# Fitting a minibinder to a partly greasy, partly charged helical surface

How can one small protein cover hydrophobic side chains while accommodating the charged and polar groups beside them? Burying hydrocarbon is favorable, but stripping water from a polar group costs energy unless a new partner replaces it. Our example is a 78-residue minibinder against a metal-sensitive transcriptional regulator from Sulfobacillus acidophilus. All structures and effects here come from computation, not experiment.

Target: MDTEDRIVYWDDQEILNRLRRIEGQIRGVQQLVLKHETCRAILTQLSAVEGALRQVSRIVQTCSVAEALVEEAQFTEVDVSQIRETLKKVLKS

Starting binder: SKKEEIKALFFAIIRLLSRAVEKKEEGSEDGKKEAKTNLKIAKRKLSILEKIAKEENGKSLDAAEILLEIVEEQLAKA

Predicted starting complex, target first:
Amino acid sequence: MDTEDRIVYWDDQEILNRLRRIEGQIRGVQQLVLKHETCRAILTQLSAVEGALRQVSRIVQTCSVAEALVEEAQFTEVDVSQIRETLKKVLKS
Amino acid sequence: SKKEEIKALFFAIIRLLSRAVEKKEEGSEDGKKEAKTNLKIAKRKLSILEKIAKEENGKSLDAAEILLEIVEEQLAKA
């Protein structure tokens, strides 16, 4: 894997933990289907999965902003670190 | 320089977003109104940033496009 020279702007564990939770939520949807639960129950759980995945996407988007700022606007790593921390707070609210 | 203006605008936008979160978390109606105002100002500054970037680089910045999506989502929640 050729990533050891690449600067990474995310926290691996934060993303992986969220993805692990999403895996569990998807397994929950499978159980609702197998048990012939109502369409409403299945749709409610699917909506929760969609929301959880959107949050992961937003985390990756803040990292994409950091990458773009370095490449496009010649920001320093210190500048980018500060911006990324602020965007993290924005996305959690 | 135009590069310094772009950097300053990004920081100003980020400060507005941070302020909006802070005011929204206060929970008051005045706080929610101030948060929405900060988000609208951030959106206007993003429009200025896109114009400057296009003049300087001939194209939009990916960072500005992503930030705009974030701001629009936050405005929809407000």

The binder faces the target with helices 1 and 3. Substitutions are always in the binder, and each mutant is built on the running best, initially the starting design.

## Lys7Leu, Ile14Phe and Gln74Arg

With these substitutions, the interface is predicted to bind worse. Originally, Lys7 forms a salt bridge with target Asp79, Ile14 rests on target Ile83 and Thr86, and binder Gln74 meets target Val90. Leucine cannot keep that bridge, but the mutant has no reliable modelled position, so we cannot apportion blame.

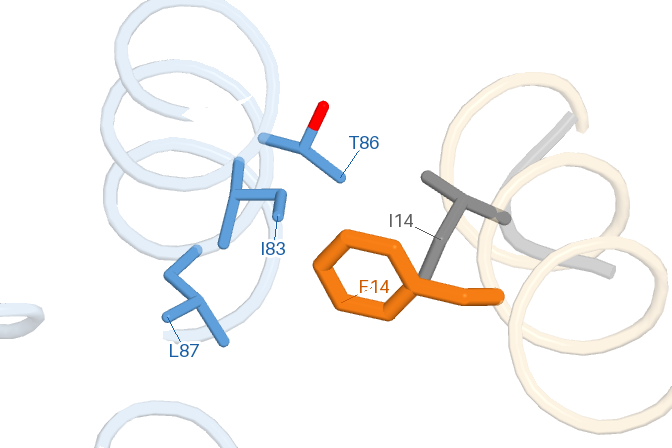
Ile14Phe near target Ile83, Thr86 and Leu87, with the old side chain gray, the new orange and target residues blue. Each close-up shows one of several predicted models, with close polar atoms joined by dashes; the text counts only contacts that most of the models share.

## Leu17Phe

With Leu17Phe, the binder is expected to bind about as tightly. On helix 1, leucine only grazes target Leu87 and Val90. The larger ring settles against both, but binder Phe11 loses target Ile83, perhaps offsetting the gain. Leucine stays.

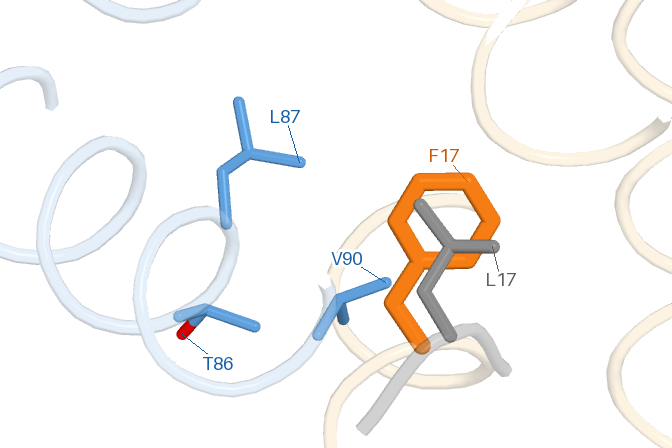
Leu17Phe beside target Thr86, Leu87 and Val90.

## Ala78Val

The prediction for Ala78Val is greatly enhanced binding. Neither side chain at this terminal position makes steady contact with the target. Elsewhere, binder Lys7 gains a hydrogen bond to the backbone of target Gln74, while binder Leu61 and Asp62 leave target Glu72. The effect seems indirect, and the contacts do not explain its size. This becomes the running best.

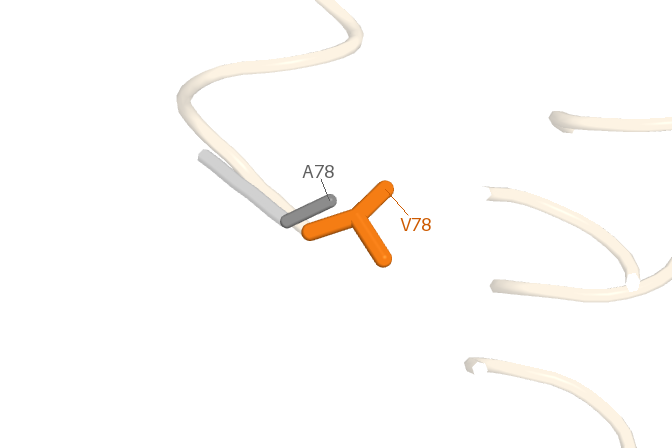
Ala78Val, with no target residue near enough to draw.

## Leu17Phe with Val78 in place

Relative to the running best, Leu17Phe gives a roughly equivalent predicted binder. Leucine now contacts target Val90, and phenylalanine adds Leu87, but binder Ile14 loses that same Leu87. The ring may simply take over a neighbor's job, and it is not kept.

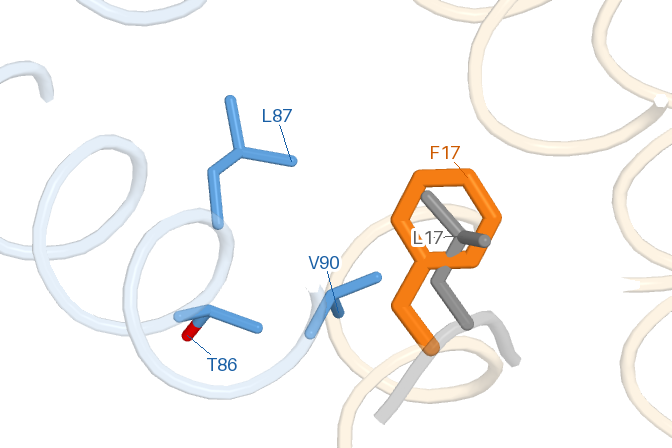
Leu17Phe in the Val78 design, near target Thr86, Leu87 and Val90.

## Ser18Glu

For Ser18Glu, the modelled interface binds far worse. Serine, on helix 1, just brushes target Thr86 and Val90. Glutamate presses against Thr86 without gaining a hydrogen bond, so it may pay for shedding water with little return. Binder Lys7 also loses its hold on target Gln74. Serine stays.

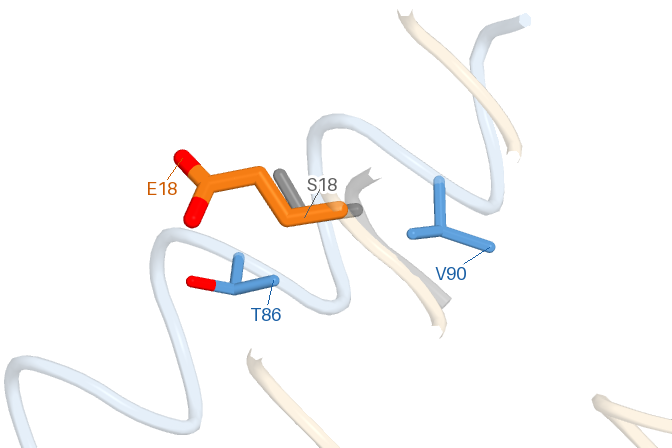
Ser18Glu next to target Thr86 and Val90.

## Lys7Arg

With Lys7Arg, expected binding is essentially unchanged. Both long, positive side chains lie against target Gln74 and Phe75, hydrogen-bond to the Gln74 backbone and pair with Asp79. Matching chemistry plausibly explains the tie, and lysine stays.

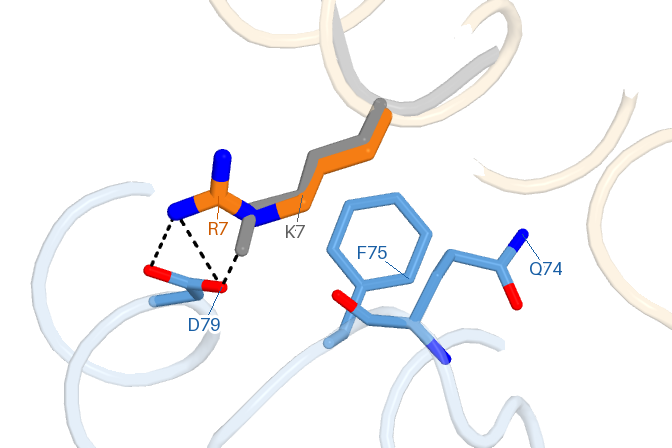
Lys7Arg with target Gln74, Phe75 and Asp79.

## Lys3Gln, Ala8Gly and Ile14Phe

These substitutions are predicted to reduce binding. Position 3 trades a salt bridge with target Glu72 for a hydrogen bond to its backbone. Position 8 makes no steady contact, though glycine generally destabilizes helices. Phe14 reaches target Leu69 but leaves Thr86, and binder Lys7 loses its bridge to target Asp79. Any of these could contribute, and none of the substitutions is kept.

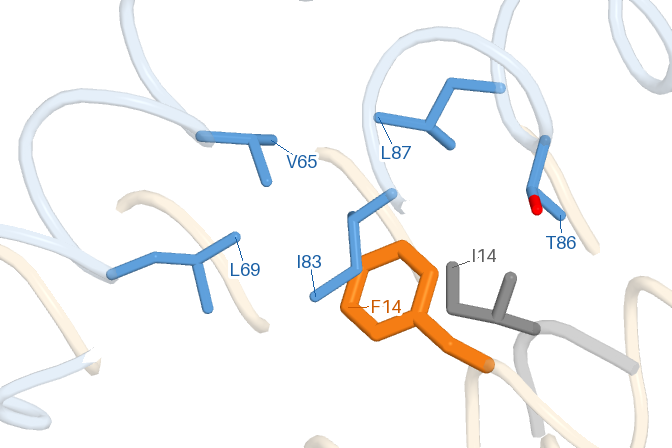
Ile14Phe among target Val65, Leu69, Ile83, Thr86 and Leu87.

## Ile70Ala

Relative to the running best, Ile70Ala makes a poorer predicted binder. Isoleucine, on helix 3, nestles against target Leu87 and Leu91, whereas alanine scarcely reaches Val90 and Leu91. A methyl group probably leaves this hydrophobic patch underfilled. Isoleucine stays.

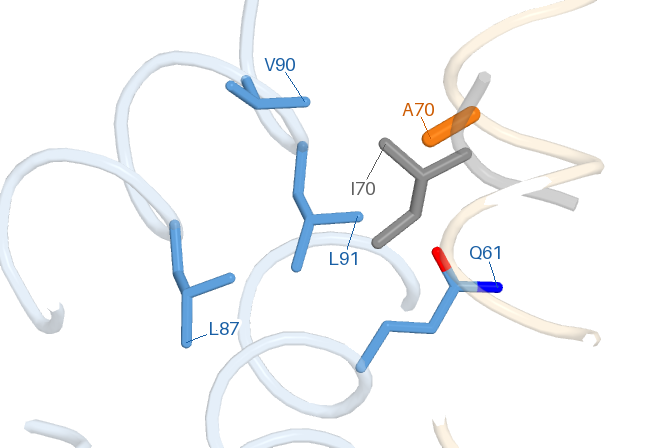
Ile70Ala near target Gln61, Leu87, Val90 and Leu91.

## Ile14Glu

For Ile14Glu, the computed interface binds better. Isoleucine contacts target Ile83, Thr86 and Leu87. Glutamate gives up Leu87, keeps the others and hydrogen-bonds to Gln82 and Thr86. It seems to suit this boundary, with its carbon stem against hydrocarbon and its carboxylate meeting polar partners, which Glu18 failed to find. This becomes the running best.

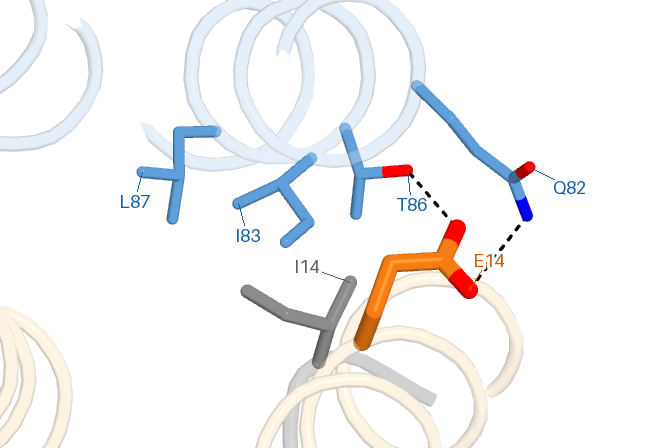
Ile14Glu against target Gln82, Ile83, Thr86 and Leu87.

## Glu14Arg, Lys24Glu and Ala63Glu

With these substitutions, the binder is expected to bind far less tightly. They replace the hydrogen-bonding Glu14, reverse a charge beside target Ser93 and put a carboxylate where Ala63 meets target Val65 and Leu69. Burying that charge could be costly, but no dependable complex emerges to show the cause. The mutant is dropped.

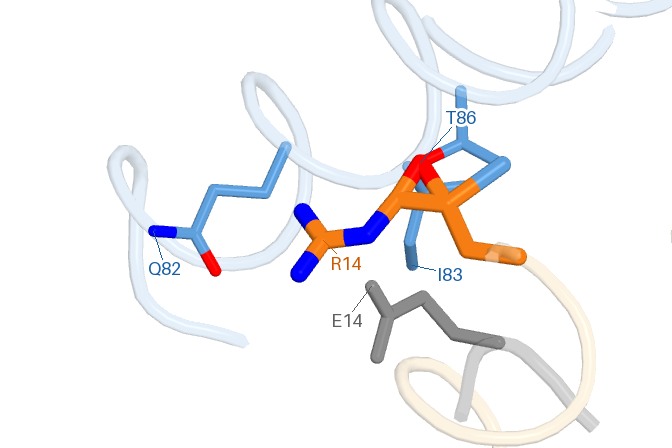
Glu14Arg near target Gln82, Ile83 and Thr86.

## Lys59Ala, Ser60Asp and Ile66Met

The predicted result is reduced binding. At the start of helix 3, Lys59 lies against target Ala68, Glu71 and Glu72, while alanine retains only Ala68. Replacing the lightly engaged Ser60 with aspartate puts negative charge beside target Glu72. Met66 keeps target Val65 but swaps Gln61 for Ser64. Poorer charge matching is a plausible, unisolated cause. None is kept.

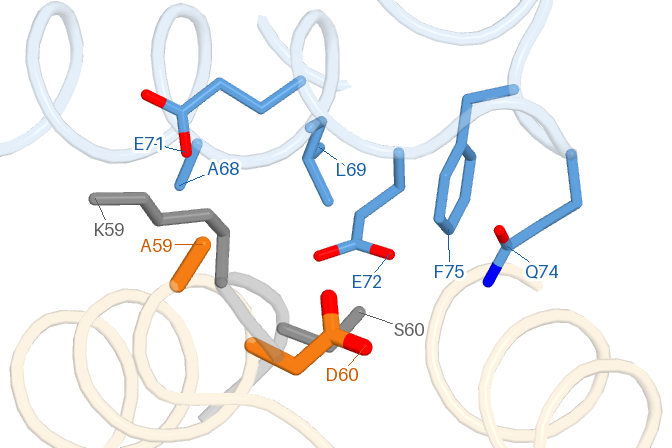
Lys59Ala and Ser60Asp near target Ala68, Leu69, Glu71, Glu72 and Phe75.

## Phe11Ser, Leu17Ser and Gly58Tyr

Relative to the running best, this is a far poorer predicted binder. Phe11 normally covers target Asp79, Gln82 and Ile83, while Leu17 and Gly58 only skim the target. The serines remove hydrophobic bulk from helix 1, and tyrosine adds a ring near target Glu72. The mutant cannot be placed with confidence, so the cause stays open, and it is dropped.

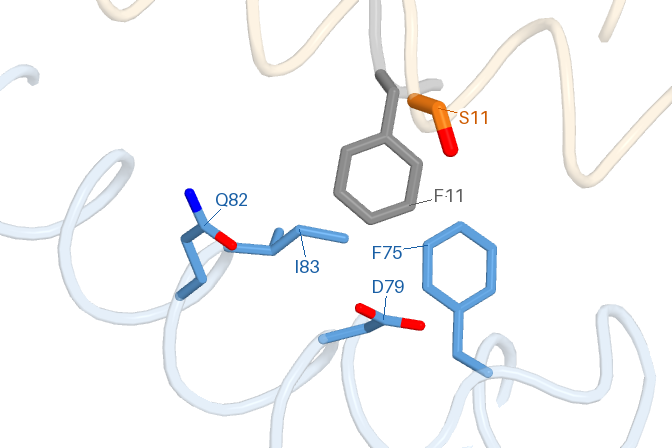
Phe11Ser by target Phe75, Asp79, Gln82 and Ile83.

## Glu14Phe

For Glu14Phe, the modelled interface binds worse. The ring contacts target Leu69, Ile83 and Leu87 but forfeits the hydrogen bonds to Gln82 and Thr86. Binder Lys7 also loses its bridge to target Asp79. In this background, the new packing apparently cannot cover those losses. Glutamate stays.

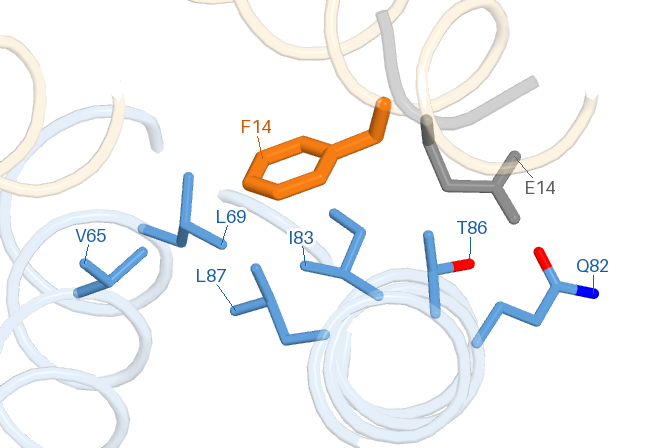
Glu14Phe amid target Val65, Leu69, Gln82, Ile83, Thr86 and Leu87.

## Lys59Arg

With Lys59Arg, the binder is expected to bind about as tightly. Arginine gains a salt bridge with target Glu71 and retains the backbone hydrogen bond to Glu72, but no longer packs against Glu72. Either positive side chain seems to suit this acidic edge. Lysine stays.

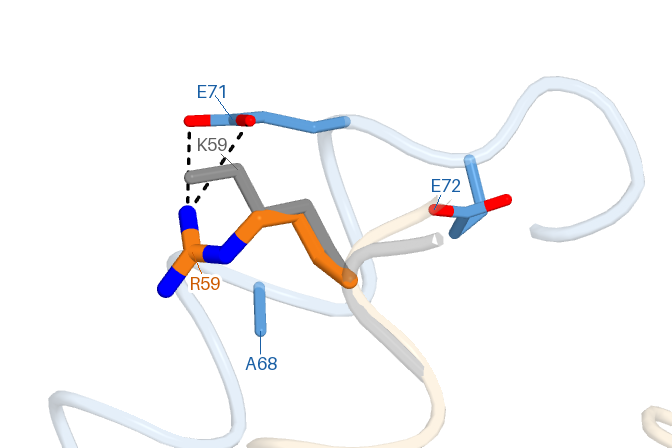
Lys59Arg beside target Ala68, Glu71 and Glu72.

## Lys3Gly, Phe10Trp and Ile66Lys

These substitutions are predicted to reduce binding greatly. Gly3 loses contact with target Gln74, and Lys66 abandons target Gln61 and Val65. Trp10 touches target Leu69 and Phe75, just as phenylalanine does. The lost contacts are tempting culprits, but the larger ring cannot be cleared. None is kept.

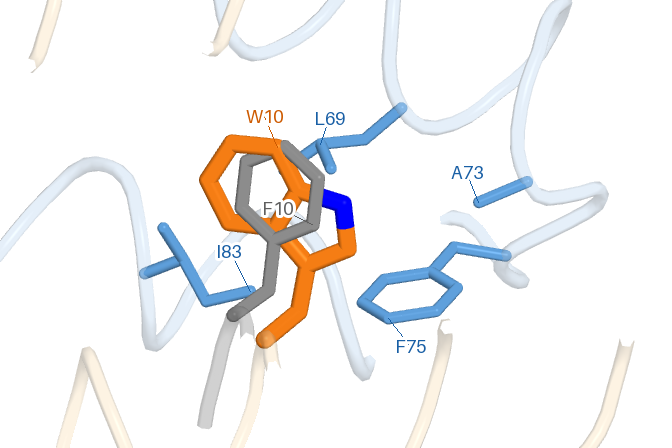
Phe10Trp near target Leu69, Ala73, Phe75 and Ile83.

## Lys7Arg, Ser60Leu and Glu69Ser

Relative to the running best, this is a better predicted binder. Arg7 gives up the bridge to target Asp79 but hydrogen-bonds to the backbone of both Ala73 and Gln74. Leu60 packs against target Ala68, Glu72 and Ala73, where serine made only glancing contact. Ser69 hydrogen-bonds to target Arg58, replacing glutamate's salt bridge there and its bond to Gln61.

Lys7Arg alone was neutral earlier, which points toward the other substitutions or their combination without singling one out. This becomes the running best.

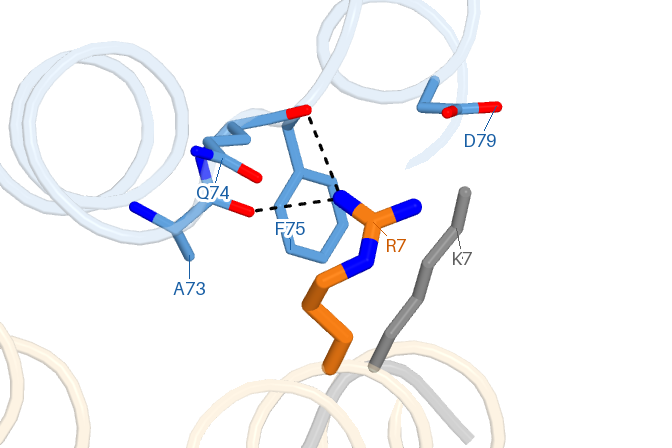
Lys7Arg alongside target Ala73, Gln74, Phe75 and Asp79.

## Glu14Phe with Arg7, Leu60 and Ser69 in place

For Glu14Phe, the computed interface now binds about the same. The ring again trades hydrogen bonds with target Gln82 and Thr86 for packing on Leu69 and Leu87, so those bonds are not indispensable. Unlike Lys7 earlier, Arg7 has no bridge to target Asp79 to lose, which may explain the difference. Glutamate stays.

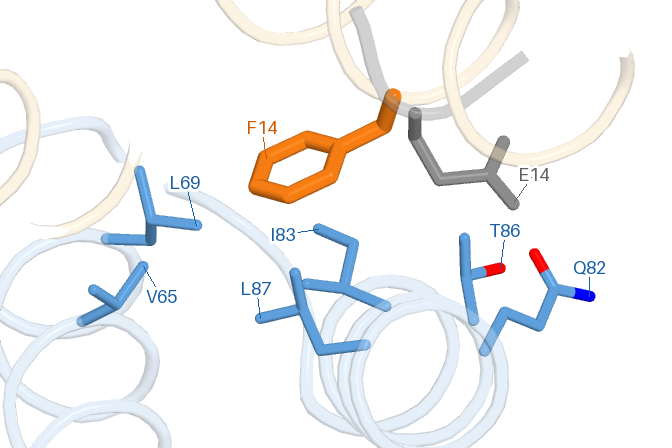
Glu14Phe in the Leu60 design, near target Val65, Leu69, Gln82, Ile83, Thr86 and Leu87.

## What this target asks of a binder

The overall best design carries Lys7Arg, Ile14Glu, Ser60Leu, Glu69Ser and Ala78Val. Its interface is modelled with confidence, and it is predicted to bind far better than the start.

Final binder: SKKEEIRALFFAIERLLSRAVEKKEEGSEDGKKEAKTNLKIAKRKLSILEKIAKEENGKLLDAAEILLSIVEEQLAKV

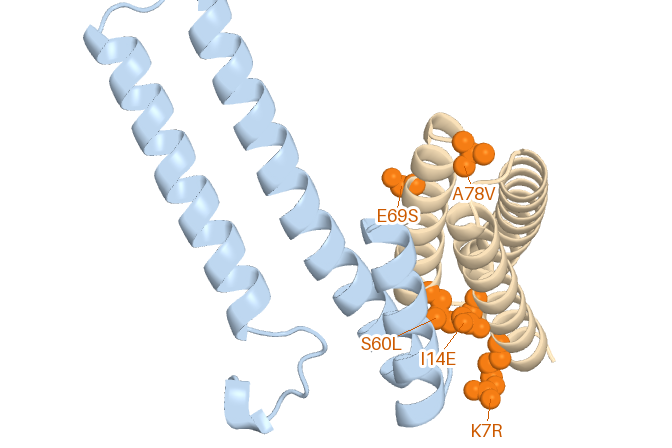
The final complex, with the target pale blue, the binder pale orange and side chains changed from the start as orange spheres.

The predictions favor a hydrophobic center. Binder Phe10 and Phe11 cover target Phe75, Val21 meets target Val90, and Ala63, Ile66, Leu67 and Ile70 cover target Val65, Leu87 and Leu91. Of these, only Ile70 is tested alone, and it appears to need its bulk. Extra bulk at position 17 brings no gain.

Around that center, the models favor matched polar groups: lysine or arginine at 7 by the target's Gln74 loop and at 59 by target Glu71 and Glu72, with binder Glu73 facing target Arg54 and Arg58. Glutamate at 14 suits target Gln82 and Thr86, although phenylalanine ties it in one background. Leu60 and Ser69 help as part of a combination, and Val78 helps without a steady contact.

The predictions argue against glutamate at 18 and alanine at 70. Less certainly, since the evidence comes from combined substitutions, they discourage acid beside target Glu72, charges at 63 or 66, and stripping hydrophobic side chains from helix 1.